# Mutations in a minibinder designed against an S1 motif protein

The target was an S1 motif domain-containing protein from an Acidobacteriota bacterium, possibly a single domain of it. Its site consisted mostly of strands and loops, where exposed hydrophobic side chains lay among charged ones.

Target sequence: MEWKKVKFMQDRVGEDFDGLIVSVTKFGLFVELTDLFVEGLVPLGTLTDDRYTYHENTRQIIGQRSRKTYSLGQRVRVIVDRIDPVEKKIQFALLEEEERSTLRAKKKK

Starting sequence of the 83-residue minibinder: MSEVSSRFERRLVRILREQRRRKERFGSFFALEIFDFFARRVEEEFEEKRRRGASAEDLEEYIEEVEEDYRELLEAIEDFLNR

Here is the predicted structure of the unmutated complex.
């Protein structure tokens, strides 16, 4: 299962999917794709539109400037960013709504 | 003139050495980049607290929190990678 999911996703690097935040941590968001049941990590460092910090009391990642907030159970759109071939793990990057629309149009080219 | 204590610098070096050992064990980029980001963020926060006049005791407390956060980070990453 795990190996087959990783192999499937290797052909989909650069594609975007709907996901659900299943865990929020100091180093990022664990996201499970809703249609494929594939889990990956959105590292905090990939959230470049703001300075995001982890807030322990609410267990949220919050943008300092925008106050955009990521929480457990939240639906997000992610791109398959990289796959670690040694660890067999998937890194996602988050897409903003506006970036998502623009990226989809450009990525299909 | 800002001053990062040699104690803080030693703790960062230790974190980076531990992360390098984890890279050799777990694989190439995944753990390394997460720990590098963690180390950068810790350094930035330490400098901010010092710049705002945090006492030596406050900075010591922050360093202890970083040690605990680092241990939690290691456990979470190891758990994820071994699933």
């Amino acid at each position: 299962m795990e190996w087959k999911k990783v192999k499937f996703m290797q052909d989909r690097v650069g594609e975007d999917f709907d996901g659900l935040i299943v865990s929020v941590t100091k180093f990022g968001l664990f996201v499970e794709l809703t249609d494929l049941f594939v889990e990956g990590l959105v590292p905090l460092g990939t959230l470049t539109d703001d300075r995001y910090t982890y807030h322990e009391n609410t267990r949220q990642i919050i943008g300092q400037r925008s106050r955009k907030t990521y929480s457990l159970g939240q639906r997000v759109r992610v791109i398959v960013d990289r796959i670690d071939p040694v660890e067999k793990k998937i890194q996602f990057a988050l897409l903003e709504e506006e970036e998502r629309s623009t990226l989809r149009a450009k990525k299909k080219k | 003139m800002s001053e990062v204590s040699s104690r803080f610098e030693r703790r960062l070096v230790r974190i980076l050495r531990e992360q390098r050992r984890r890279k050799e064990r777990f694989g190439s980029f995944f753990a390394l980049e997460i720990f590098d980001f963690f180390a950068r963020r810790v350094e930035e926060e330490f400098e901010e607290k010092r710049r705002r006049g945090a006492s030596a005791e406050d900075l010591e407390e922050y360093i202890e929190e970083v040690e605990e956060d680092y241990r939690e980070l290691l456990e979470a990453i190891e758990d994820f990678l071994n699933r």

The binder met the site with helices 2 and 3. Each candidate was compared with its parent sequence, the best design up to that point. All structures and binding effects were computed rather than measured.

## Glu44→Leu + Leu73→Phe

Binder Glu44 (helix 2) formed a salt bridge with target Arg51, and binder Leu73 (helix 3) rested against target Phe27. The pair was predicted to impair binding. No reliable complex emerged, so the lost charge and added bulk could not be told apart.

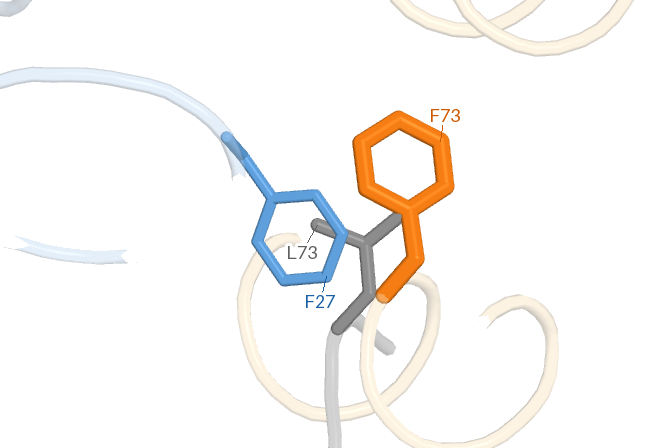
Leu73→Phe beside target Phe27, with the old side chain gray, the new one orange and the target's residues blue. Dashes in these pictures mark polar contacts in a single prediction; the description keeps to bonds found in a majority of the models.

## Phe29→Trp + Glu44→Ile

Binder Phe29 (helix 2) lay against target Arg82, Ile83 and Asp84, while binder Glu44 paired with target Arg51. This candidate was predicted to associate less readily than the parent sequence. Its placement was uncertain, and either the larger ring or the missing carboxylate could have been responsible.

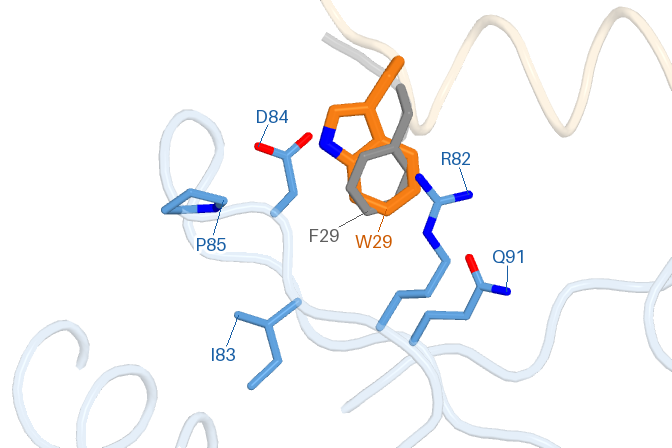
Phe29→Trp with target Arg82, Ile83, Asp84, Pro85 and Gln91.

## Glu44→Arg

This mutation reversed the charge of binder Glu44, the partner of target Arg51. It appeared to leave predicted affinity lower. No dependable binding mode was found, but replacing an ion pair with two positive charges plausibly caused repulsion.

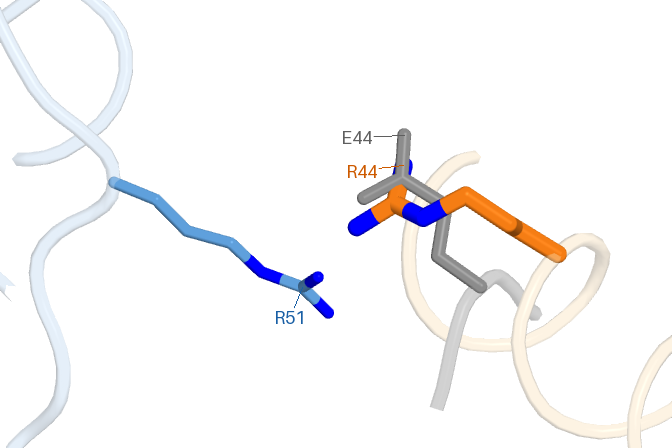
Glu44→Arg beside target Arg51.

## Phe80→Asn

Binder Phe80 (helix 3) contacted target Phe30 and Lys89, with a backbone hydrogen bond to the latter. Asparagine yielded a looser predicted binder. The complex was poorly defined, although a small polar amide would probably cover this surface less well than a phenyl ring.

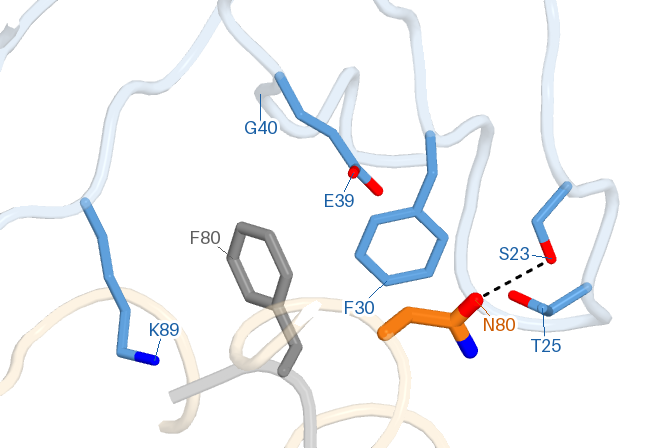
Phe80→Asn with nearby target residues, including Thr25, Phe30, Glu39 and Lys89.

## Ala76→Phe

Binder Ala76 (helix 3) touched only target Phe27. The mutation strengthened predicted binding and was carried forward. The new ring reached target Thr25, Phe27, Phe30 and Leu41, probably filling hydrophobic space that a methyl group had left open. Binder Glu72 and Arg83 gained contact with target Phe27 and Phe30, respectively, while binder Ile34 lost target Leu41.

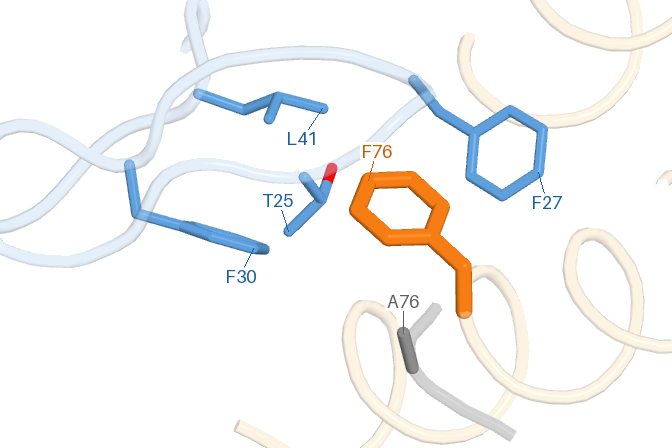
Ala76→Phe with target Thr25, Phe27, Phe30 and Leu41.

## Arg41→Tyr + Glu72→Tyr

Binder Arg41 (helix 2) lay against target Arg51 despite their like charges and hydrogen-bonded to the backbone of target Tyr52. Binder Glu72 (helix 3) paired with target Lys26 and touched target Phe27. The computed effect was strongly unfavorable. The candidate could not be placed reliably, and the loss of either polar interaction may have contributed.

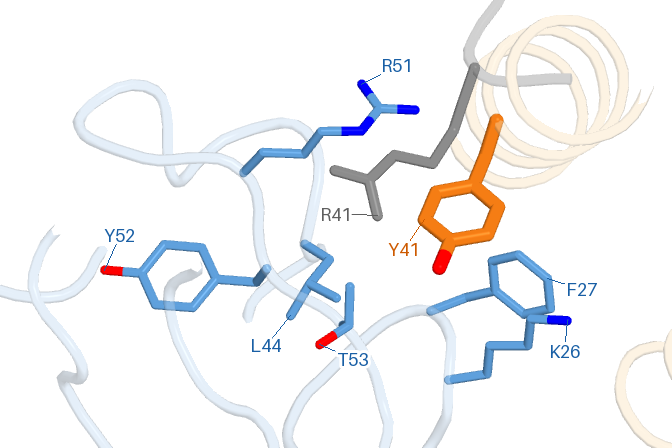
Arg41→Tyr with surrounding target residues, including Arg51, Tyr52 and Thr53.

## Phe38→Leu

Binder Phe38 (helix 2) contacted target Phe27 in the parent sequence. The mutation was predicted to be roughly neutral and was not retained. Leucine made no persistent target contact, but binder Ile34 gained one with target Phe27, perhaps compensating.

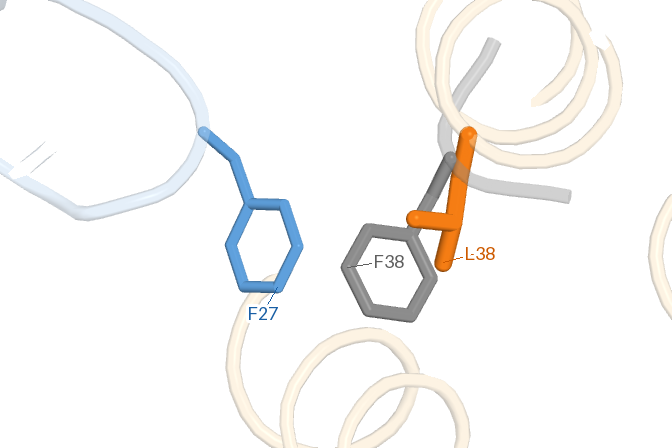
Phe38→Leu beside target Phe27.

## Phe38→Leu + Glu72→Asp

Binder Phe38 and Glu72 both touched target Phe27, and the glutamate also paired with target Lys26. This candidate was predicted to associate more readily and became the parent sequence. Binder Asp72 kept both interactions, Leu38 only grazed target Phe27, and binder Ile34 again met that ring. Because Phe38→Leu alone had been neutral, the gain pointed to aspartate, at least alongside leucine. Its shorter chain may have held the salt bridge with less loss of flexibility.

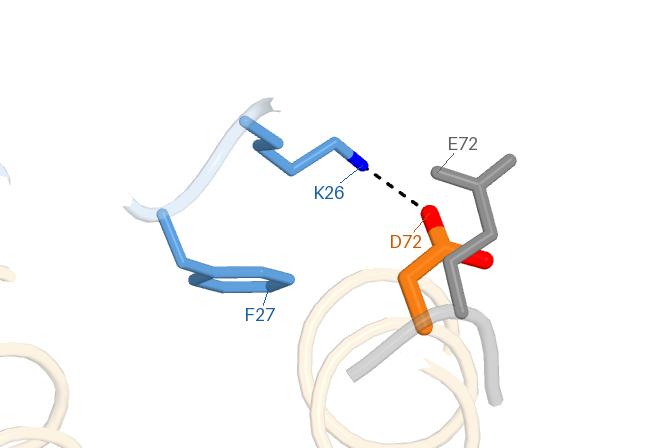
Glu72→Asp with target Lys26 and Phe27.

## Glu45→Asp + Arg83→Ser

Binder Glu45 (helix 2) lay against target Arg51 in a salt bridge. The binder's terminal Arg83 touched target Phe30, paired with target Glu39 and made a backbone hydrogen bond to target Lys89. Together the mutations appeared to raise predicted affinity, and both were kept. Binder Asp45 preserved its salt bridge, while Ser83 gave up target Phe30 and Glu39 but added a hydrogen bond to Lys89. That bond may have helped, although neither mutation was tested alone.

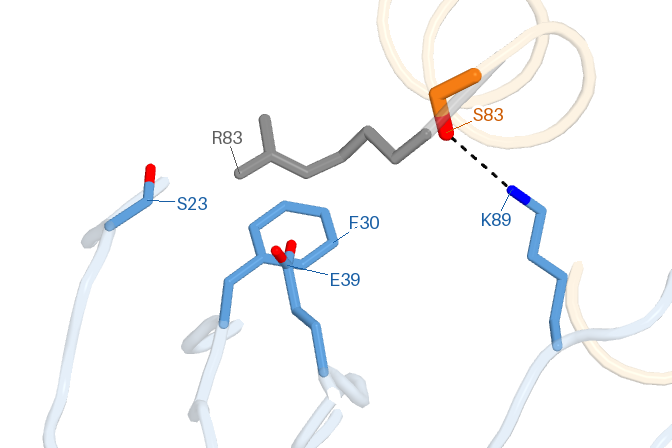
Arg83→Ser with target Ser23, Phe30, Glu39 and Lys89.

## Glu44→Met + Asp45→Lys

Binder Glu44 now only brushed target Arg51, whose salt bridge was with binder Asp45. The mutations yielded a much looser predicted binder. No trustworthy arrangement emerged, but removing both acids and introducing lysine probably made this region repel the target arginine.

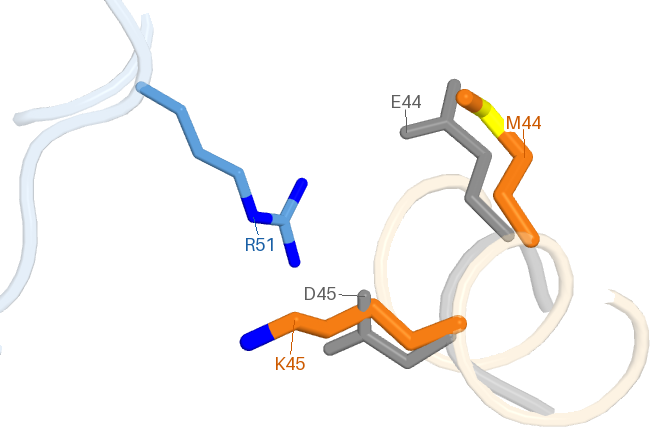
Glu44→Met + Asp45→Lys near target Arg51, with the variant laid onto the earlier design's pose.

## Leu73→Ile

Binder Leu73 rested against target Phe27. Exchanging it for its isomer greatly weakened predicted binding. Isoleucine still touched the ring, while binder Phe29 lost a backbone hydrogen bond to target Asp84 and gained contact with target Gln91. Branching nearer the backbone may have shifted the helices, though the contacts did not explain so large an effect.

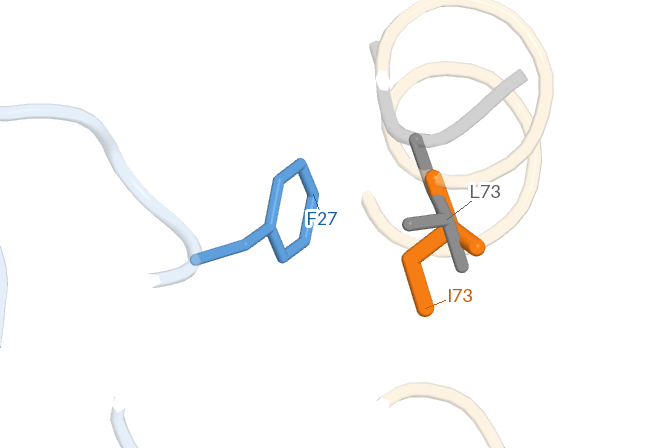
Leu73→Ile beside target Phe27.

## Phe37→Met + Ser83→Asp

Binder Phe37 (helix 2) covered target Leu44 and Gly45, and binder Ser83 hydrogen-bonded to target Lys89. The computed effect on binding was unfavorable. Methionine kept the same neighbors, whereas aspartate scarcely reached the lysine despite its opposite charge. The lost hydrogen bonds, the lost ring or both may have mattered.

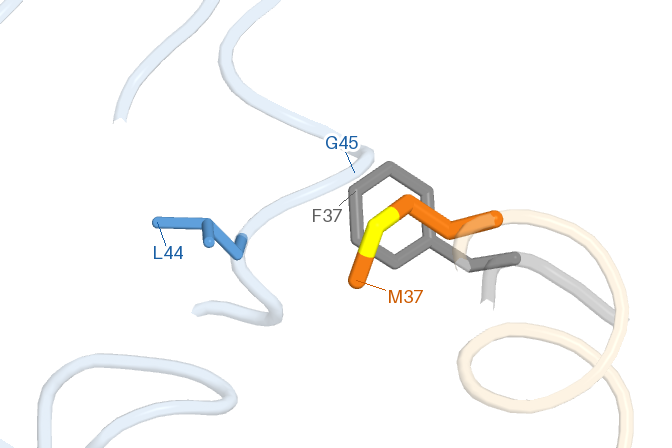
Phe37→Met with target Leu44 and Gly45.

## Phe80→Glu

Binder Phe80 now contacted target Phe30, Leu41 and Lys89. Glutamate was predicted to be detrimental to binding. It formed a salt bridge with target Lys89 and still touched target Phe30, but lost target Leu41, and binder Ser83 lost its hydrogen bonds to the lysine. Together with the asparagine result, this suggested that hydrophobic coverage mattered more here than an added ion pair.

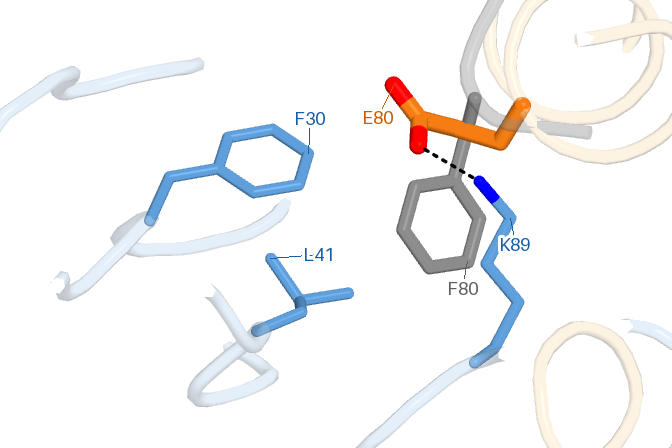
Phe80→Glu with target Phe30, Leu41 and Lys89.

## Phe30→Ile

The binder's own Phe30 (helix 2) touched target Leu41, Asp84, Lys89, Ile90 and Gln91. The isoleucine candidate was predicted to associate more readily and became the parent sequence. Only the contacts with target Lys89 and Gln91 remained, which did not explain the gain. Relief of crowding was one possibility.

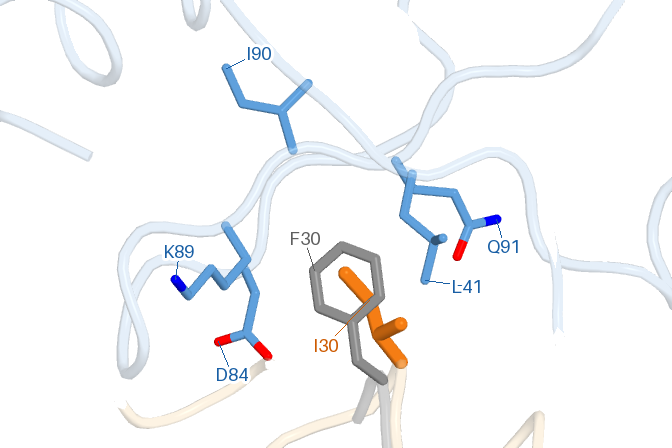
Binder Phe30→Ile with target Leu41, Asp84, Lys89, Ile90 and Gln91.

## Leu73→Ala

This mutation shortened binder Leu73, which still lay against target Phe27. It appeared to leave modelled affinity lower. Alanine kept that contact, but binder Ser28 and Phe29 lost hydrogen bonds to target Asp84, and binder Ile30 lost target Lys89. Binder Phe29 newly met target Gln91, and binder Glu33 met target Pro43 and Thr46. As with isoleucine, these remote changes suggested that leucine's shape helped seat the binder.

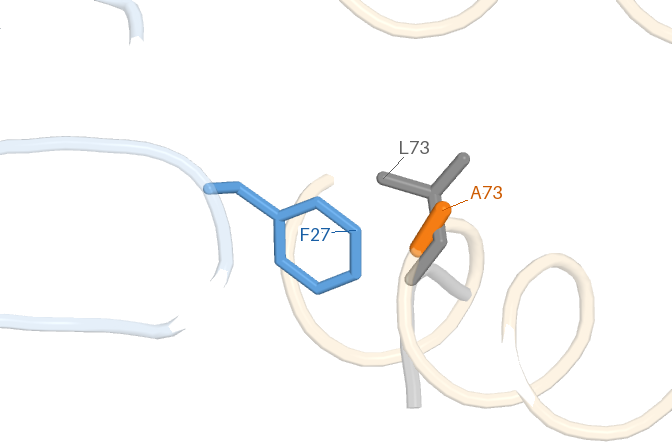
Leu73→Ala beside target Phe27.

## Glu24→Arg

Binder Glu24 (helix 1) had no lasting contact with the target. Arginine yielded a predicted binder about equivalent to the parent sequence and was not retained. It also made no stable contact, which probably explained why the charge reversal was tolerated.

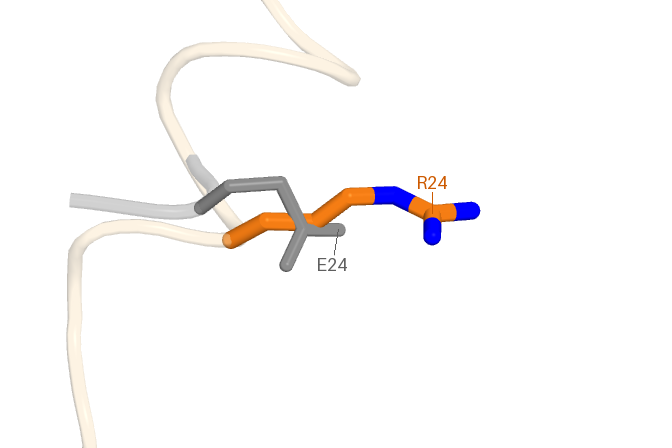
Glu24→Arg, with no target residue close enough to be drawn.

## Phe30→Ile + Phe38→Leu + Glu45→Asp + Glu72→Asp + Ala76→Phe + Arg83→Ser

The best design overall combined these mutations. It was predicted to bind far better than the starting sequence, and its interface was modelled with confidence.

Final sequence: MSEVSSRFERRLVRILREQRRRKERFGSFIALEIFDFLARRVEEDFEEKRRRGASAEDLEEYIEEVEEDYRDLLEFIEDFLNS

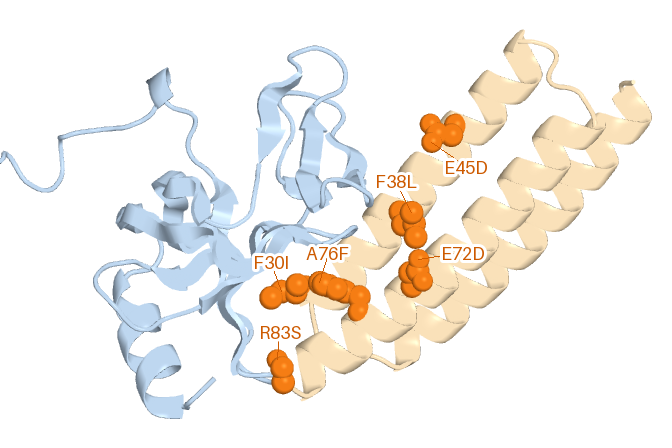
The final complex, with the target pale blue, the binder pale orange and side chains that differ from the start as orange spheres.

The predictions favored a hydrophobic face on binder helix 3, with Leu73, Phe76 and Phe80 together covering target Phe27, Phe30 and Leu41. On helix 2, binder Phe29, Ile34 and Phe37 extended the packing, and isoleucine was preferred to phenylalanine at position 30.

Around this core, the favored design set acids against the target's basic residues: binder Asp69 and Asp72 against target Lys26, binder Asp45 against target Arg51, and binder Glu33 against target Arg82. Hydrogen bonds joined binder Ser28 and Phe29 to target Asp84, binder Arg41 to target Tyr52, and binder Ser83 to target Lys89.

The predictions disfavored asparagine or glutamate at binder position 80, isoleucine or alanine at 73, and arginine at 44. On the less direct evidence of paired mutations, they also argued against removing the acids at 44 and 45 or placing tyrosines at 41 and 72.